Interviewer: The target is a phage tail assembly protein from Coprobacillaceae, and the sequence may be only one domain of it. The binder is a 63-residue minibinder. Here are the two starting sequences.
Target: MVEKAKRKPFIIWKIGEEEYKLKLTTGEISRLEQMYGGSLINLLNTETGMTPLCTMLDITHGGLQKFNSNIDRSDVNDMFDRYIDEGGSQTEFLSDVLIPLFQVSGFFSGALETKMEKEMAEAKKNL
Starting binder: QKRRERRRIRKRALIYLLAAERLERYLAQNDPGNIGGDDRQALRQIIRIFRTIARRELARLRQ
What does the site look like?

Designer: It is mostly helical. The target offers greasy side chains (L94, I99, L112, M116, M120), acidic ones (E92, D96, E119, E122), and a basic tail end with K124, K125 and L127. A loop around N45 to M50 adds a polar edge. The binder lays two helices across this. Its helix 1 runs past E92, S95, M120, E119 and the tail end, while its helix 2 covers F108, M116, I99 and the loop. All of this is computed, not measured: both the structures and the outcomes come from a model's own estimate of the interface, so real binding remains unknown. Each step is compared with the incumbent, meaning the best design so far.

Interviewer: Step 1 is L18->R, on the binder's helix 1. What does L18 do beforehand?

Designer: It packs against the target's A123 and L127. The substitution is expected to help greatly, so it becomes the incumbent. R18 keeps both of those contacts, and its side chain also hydrogen-bonds to the target's backbone at A123 and K125. The likely reason is that arginine can satisfy polar backbone groups that leucine cannot.

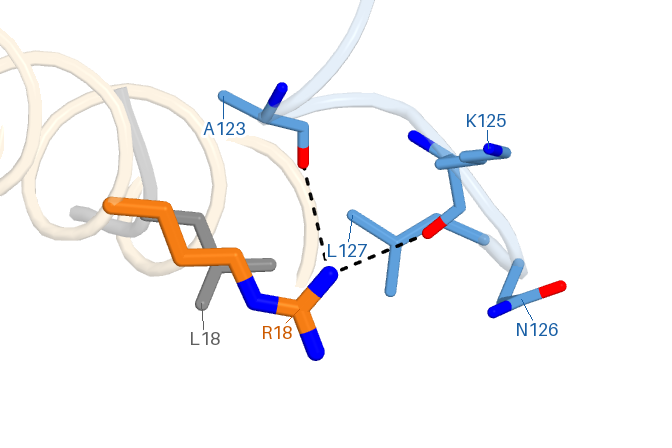
Step 1, L18->R: the old binder side chain is gray, the new one orange, and the target's A123, K125, N126 and L127 are blue. Only one of the repeated predictions is pictured each time, with dashes for its possible hydrogen bonds; some don't hold up in repeat predictions, and the text doesn't count them.

Interviewer: Step 2 is Y16->I, also on helix 1.

Designer: Y16 packs on the target's S95 and M120. Replacing it is expected to change little, and the incumbent stays. I16 only grazes S95 and loses M120. Nearby, the binder's I15 and R22 both pick up A123, which may offset the loss.

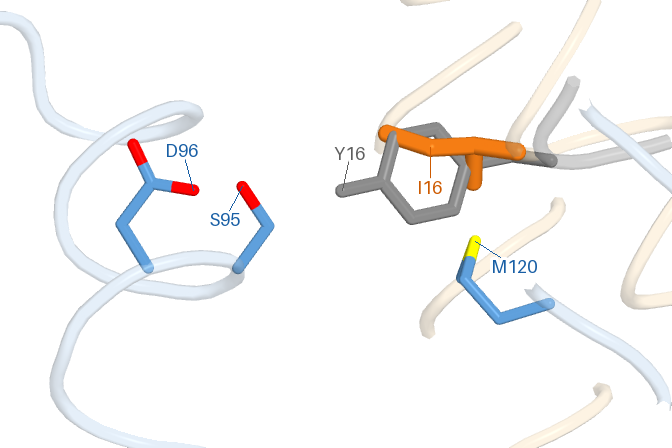
Step 2, Y16->I, beside the target's S95, D96 and M120.

Interviewer: Step 3 is Y26->Q, toward the end of helix 1.

Designer: Y26 packs on the target's K115. Here too the prediction is close to neutral, so the substitution is not carried forward. Q26 still packs on K115 and adds hydrogen bonds to K115 and E119. Polar contacts probably stand in for the aromatic ring's surface without improving on it.

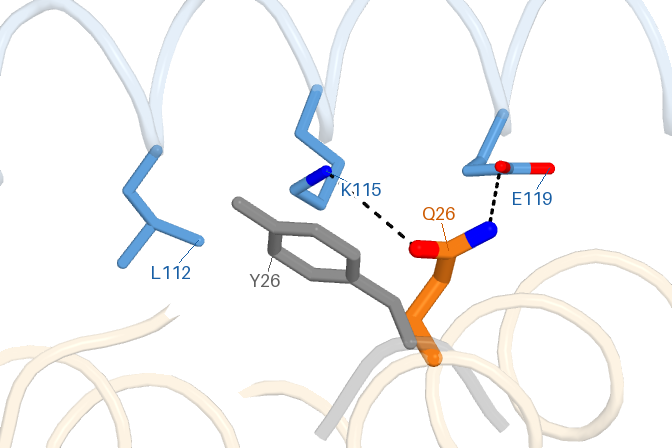
Step 3, Y26->Q, beside the target's L112, K115 and E119.

Interviewer: Step 4 is R12->E, which reverses a charge on helix 1.

Designer: In the incumbent, R12 hydrogen-bonds to the target's S95, with the acidic E92 and D96 close by. The reversal is expected to hurt, and the incumbent stays. E12 finds no lasting partner on the target. A negative side chain is probably unwelcome in an acidic neighborhood.

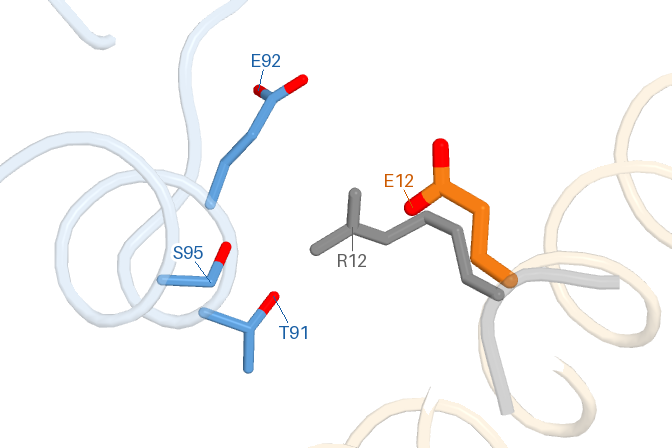
Step 4, R12->E, beside the target's T91, E92 and S95.

Interviewer: Step 5 is I15->E. What does I15 touch?

Designer: The target's K124 and L127. This substitution is expected to hurt badly, and it is dropped. E15 still touches both residues, and its charge is opposite to that of K124, so its own contacts don't explain the result. Other binder residues do lose ground: Y16 leaves M120, while Q41 and Q45 both let go of N42. Placing a charge against greasy L127 may be part of the cost.

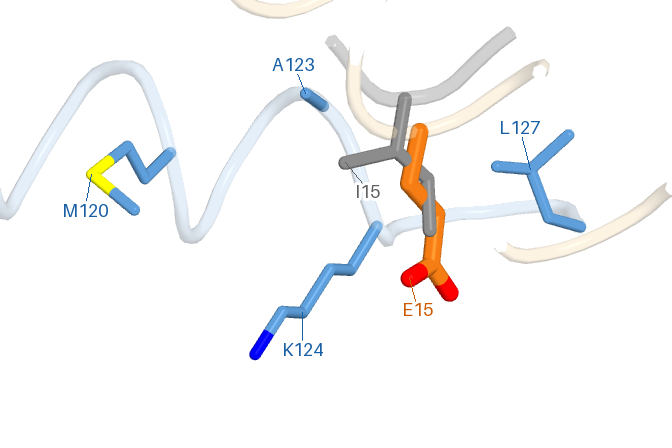
Step 5, I15->E, beside the target's M120, A123, K124 and L127.

Interviewer: Step 6 makes two substitutions together: A19->P on helix 1 and I46->L on helix 2.

Designer: A19 packs on the target's M120, and I46 on F108 and M116. The pair is expected to hurt severely, and the incumbent stays. The model no longer settles on a reliable placement, so there are no new contacts to read. Proline tends to break a helix, which makes A19->P a plausible culprit, but the two were never separated.

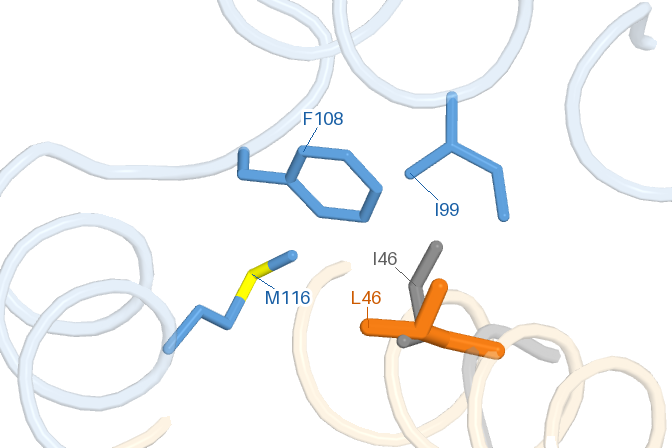
Step 6, showing I46->L of the pair, beside the target's I99, F108 and M116.

Interviewer: Step 7 is K11->L, near the start of the interface on helix 1.

Designer: K11 packs on the target's L127. Little is expected to change, and K11 remains. L11 packs on L127 as well, while the binder's I53 loses its contact with L94. Either side chain seems able to cover L127, so the lysine's charge probably matters little here.

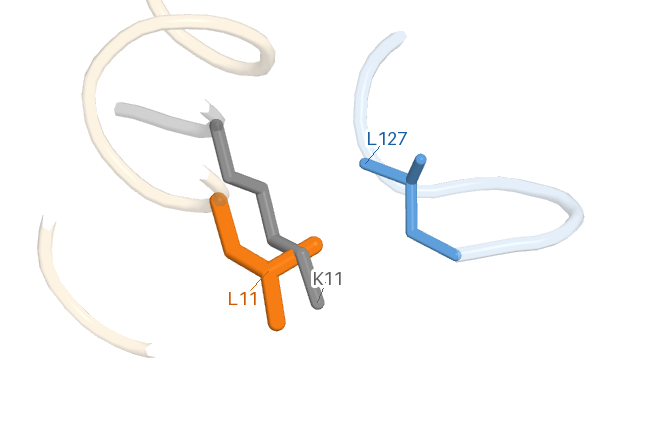
Step 7, K11->L, beside the target's L127.

Interviewer: Step 8 is another pair: L23->V on helix 1 and I49->E on helix 2.

Designer: L23 packs on the target's M116 and E119. I49 sits among L44, N45, L94 and I99. Together the substitutions are expected to hurt a great deal, and neither is kept. Again the model gives no dependable placement. A charged side chain suits the greasy surroundings of position 49 poorly, but this step alone can't divide the blame.

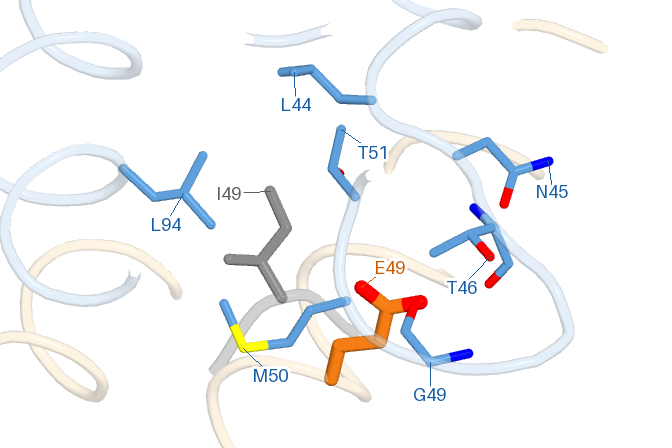
Step 8, showing I49->E of the pair, beside the target's L44, N45, T46, G49, M50, T51 and L94.

Interviewer: Step 9 returns to position 15 with I15->Y, joined by R56->Q on helix 2.

Designer: I15 touches the target's K124 and L127, and R56 packs on M50. The pair is expected to be roughly neutral, and the incumbent stays. Y15 keeps its old partners and adds A123, whereas Q56 makes only a passing contact with T91. Elsewhere, the binder's R12 gains a salt bridge with E92, but R18 loses its hydrogen bond to the backbone of A123. Such gains and losses may simply cancel.

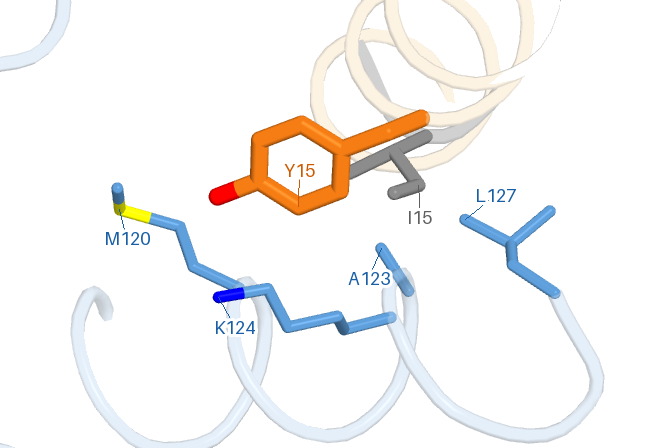
Step 9, showing I15->Y of the pair, beside the target's M120, A123, K124 and L127.

Interviewer: Step 10 tries R56->Q by itself.

Designer: The starting point is the same: R56 packs on the target's M50. Alone, the substitution is still expected to make no real difference, and R56 stays. Q56 also packs on M50. Two hydrogen bonds disappear elsewhere, from the binder's Q41 to N42 and from R48 to the backbone of T46. Position 56 probably needs only enough length to reach M50, not a charge.

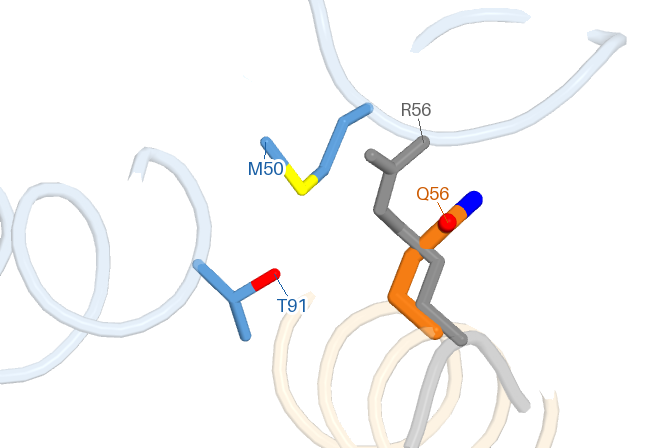
Step 10, R56->Q, beside the target's M50 and T91.

Interviewer: Step 11 pairs A19->K with Y26->H, both on helix 1.

Designer: A19 packs on the target's M120, and Y26 on K115. The pair is expected to hurt, so the incumbent holds. K19 reaches M120 and A123 but lies close to K124, which carries the same charge. H26 still packs on K115. Repulsion between the two lysines is a reasonable suspect, though the histidine can't be cleared.

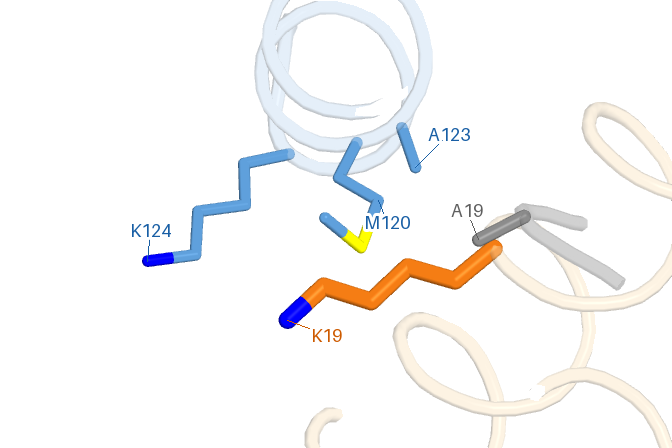
Step 11, showing A19->K of the pair, beside the target's M120, A123 and K124.

Interviewer: Step 12 is R22->K, which keeps the positive charge.

Designer: R22 packs on the target's E119 and E122 and forms a salt bridge with E119. Even this mild substitution is expected to hurt, and R22 stays. K22 packs on E119 alone, without the salt bridge. The positive charge by itself seems insufficient; arginine's larger charged group probably engages the two acids better.

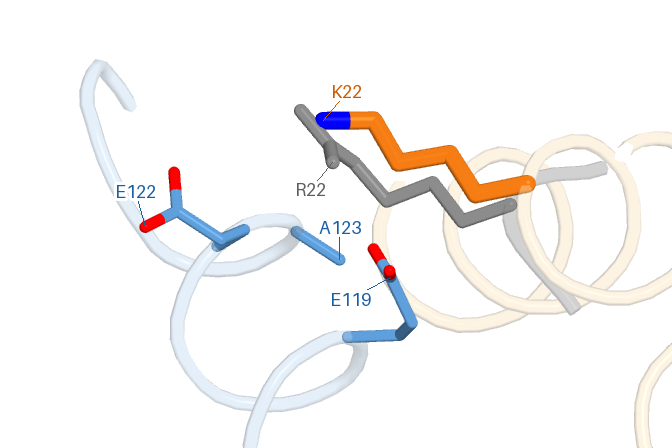
Step 12, R22->K, beside the target's E119, E122 and A123.

Interviewer: Step 13 is L23->I, a swap between two greasy residues of equal size.

Designer: L23 packs on the target's M116 and E119. The swap is expected to hurt badly, and L23 stays. The model loses its confident placement, so no contacts explain the drop. Since size and greasiness barely change, the shape of the side chain may be what matters.

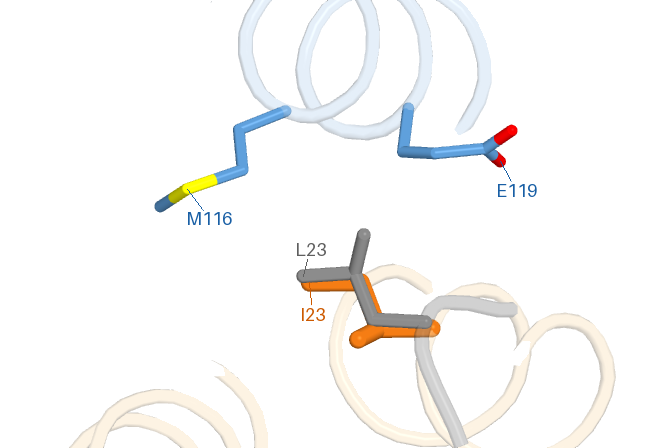
Step 13, L23->I, beside the target's M116 and E119.

Interviewer: Step 14 is I15->T, at a position seen twice already.

Designer: I15 still packs on the target's K124 and L127. This time the substitution is expected to help, and T15 enters the incumbent. T15 packs only on K124, so it gains its place with fewer contacts, and the contacts don't explain why. One possibility is that a small, uncharged polar side chain sits more easily beside a lysine.

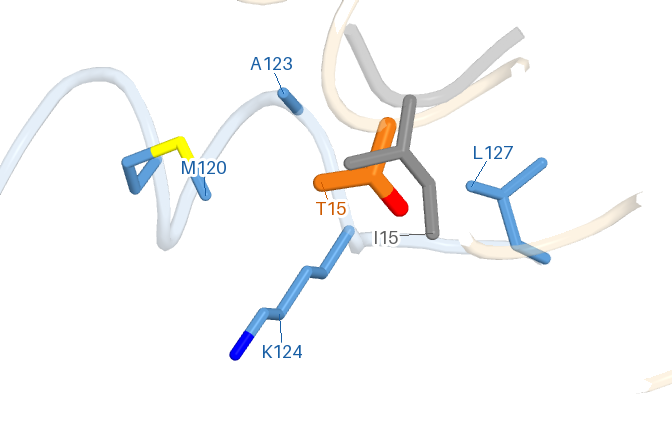
Step 14, I15->T, beside the target's M120, A123, K124 and L127.

Interviewer: Step 15 changes two neighbors on helix 2: I49->A and F50->Y.

Designer: I49 packs on the target's L44, N45, L94 and I99, and F50 on M120. The pair is expected to help, and both are carried forward. At A49, the binder's backbone now hydrogen-bonds to N45. Y50 packs on I99 and M120 and hydrogen-bonds to Q103. Tyrosine keeps an aromatic ring while adding a polar group, which may account for some of the gain, but the pair can't be split.

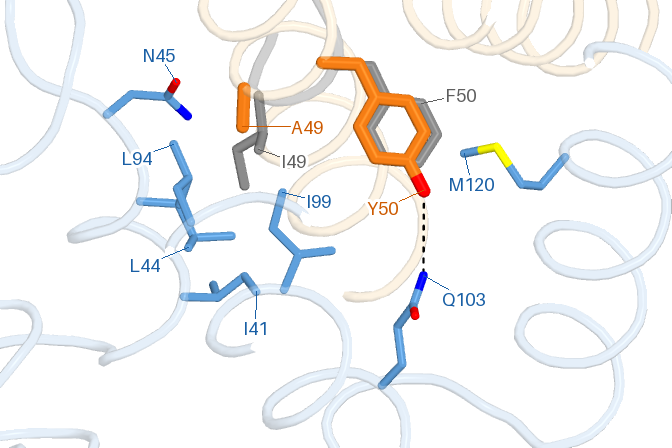
Step 15, I49->A and F50->Y, beside the target's I41, L44, N45, L94, I99, Q103 and M120.

Interviewer: Step 16 is T52->I, one turn or less further along helix 2.

Designer: T52 packs on the target's M50. The substitution is expected to leave things about where they are, so T52 remains. I52 touches N45 and G49 as well as M50, yet those extra contacts bring no predicted gain. The greasier surface may be offset by the loss of a polar group.

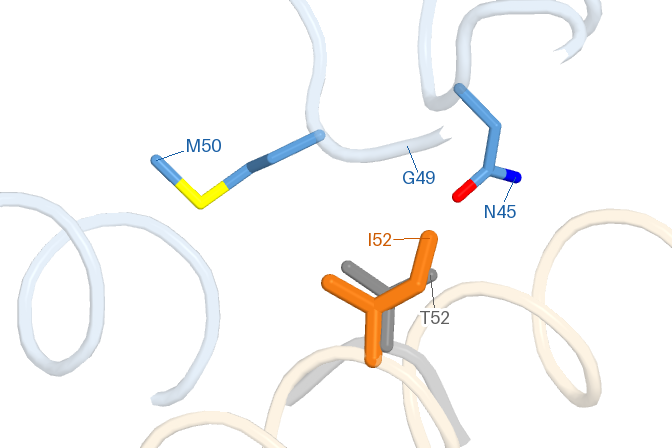
Step 16, T52->I, beside the target's N45, G49 and M50.

Interviewer: Which design comes out on top?

Designer: The one from step 15, carrying L18->R, I15->T, I49->A and F50->Y. It is expected to bind far better than the starting design, and the model is confident in its placement.
Final binder: QKRRERRRIRKRALTYLRAAERLERYLAQNDPGNIGGDDRQALRQIIRAYRTIARRELARLRQ

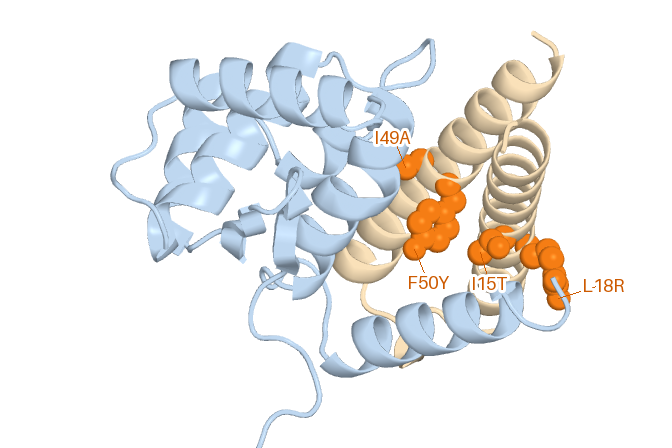
The whole final complex, with the target pale blue, the binder pale orange, and the side chains that differ from the start shown as orange spheres.

Interviewer: What does this target want from a binder?

Designer: The predictions favor arginines facing its acids and its tail end. On the binder, R12 serves S95 and D96, R22 holds E119 and E122, and R18 caps the backbone at A123 and K125. A glutamate at 12 or a lysine at 22 is expected to cost binding.

They also favor a greasy core with a particular shape. L23 against M116 and E119 looks the least forgiving, since isoleucine alone is predicted to be very costly there. An aromatic residue at 50, next to I99 and M120, looks favorable, with tyrosine also reaching Q103. Alanine at 49 comes as part of that same pair, so its own share is unknown.

Position 15 favors a small, uncharged polar side chain beside K124, and glutamate is the one to avoid. Positions 11, 16, 52 and 56 tolerate the substitutions tried, as does 26 with glutamine, so they offer room for other needs. Proline or lysine at 19 and glutamate at 49 appear only in pairs that are expected to hurt, which makes them cautions, not settled rules.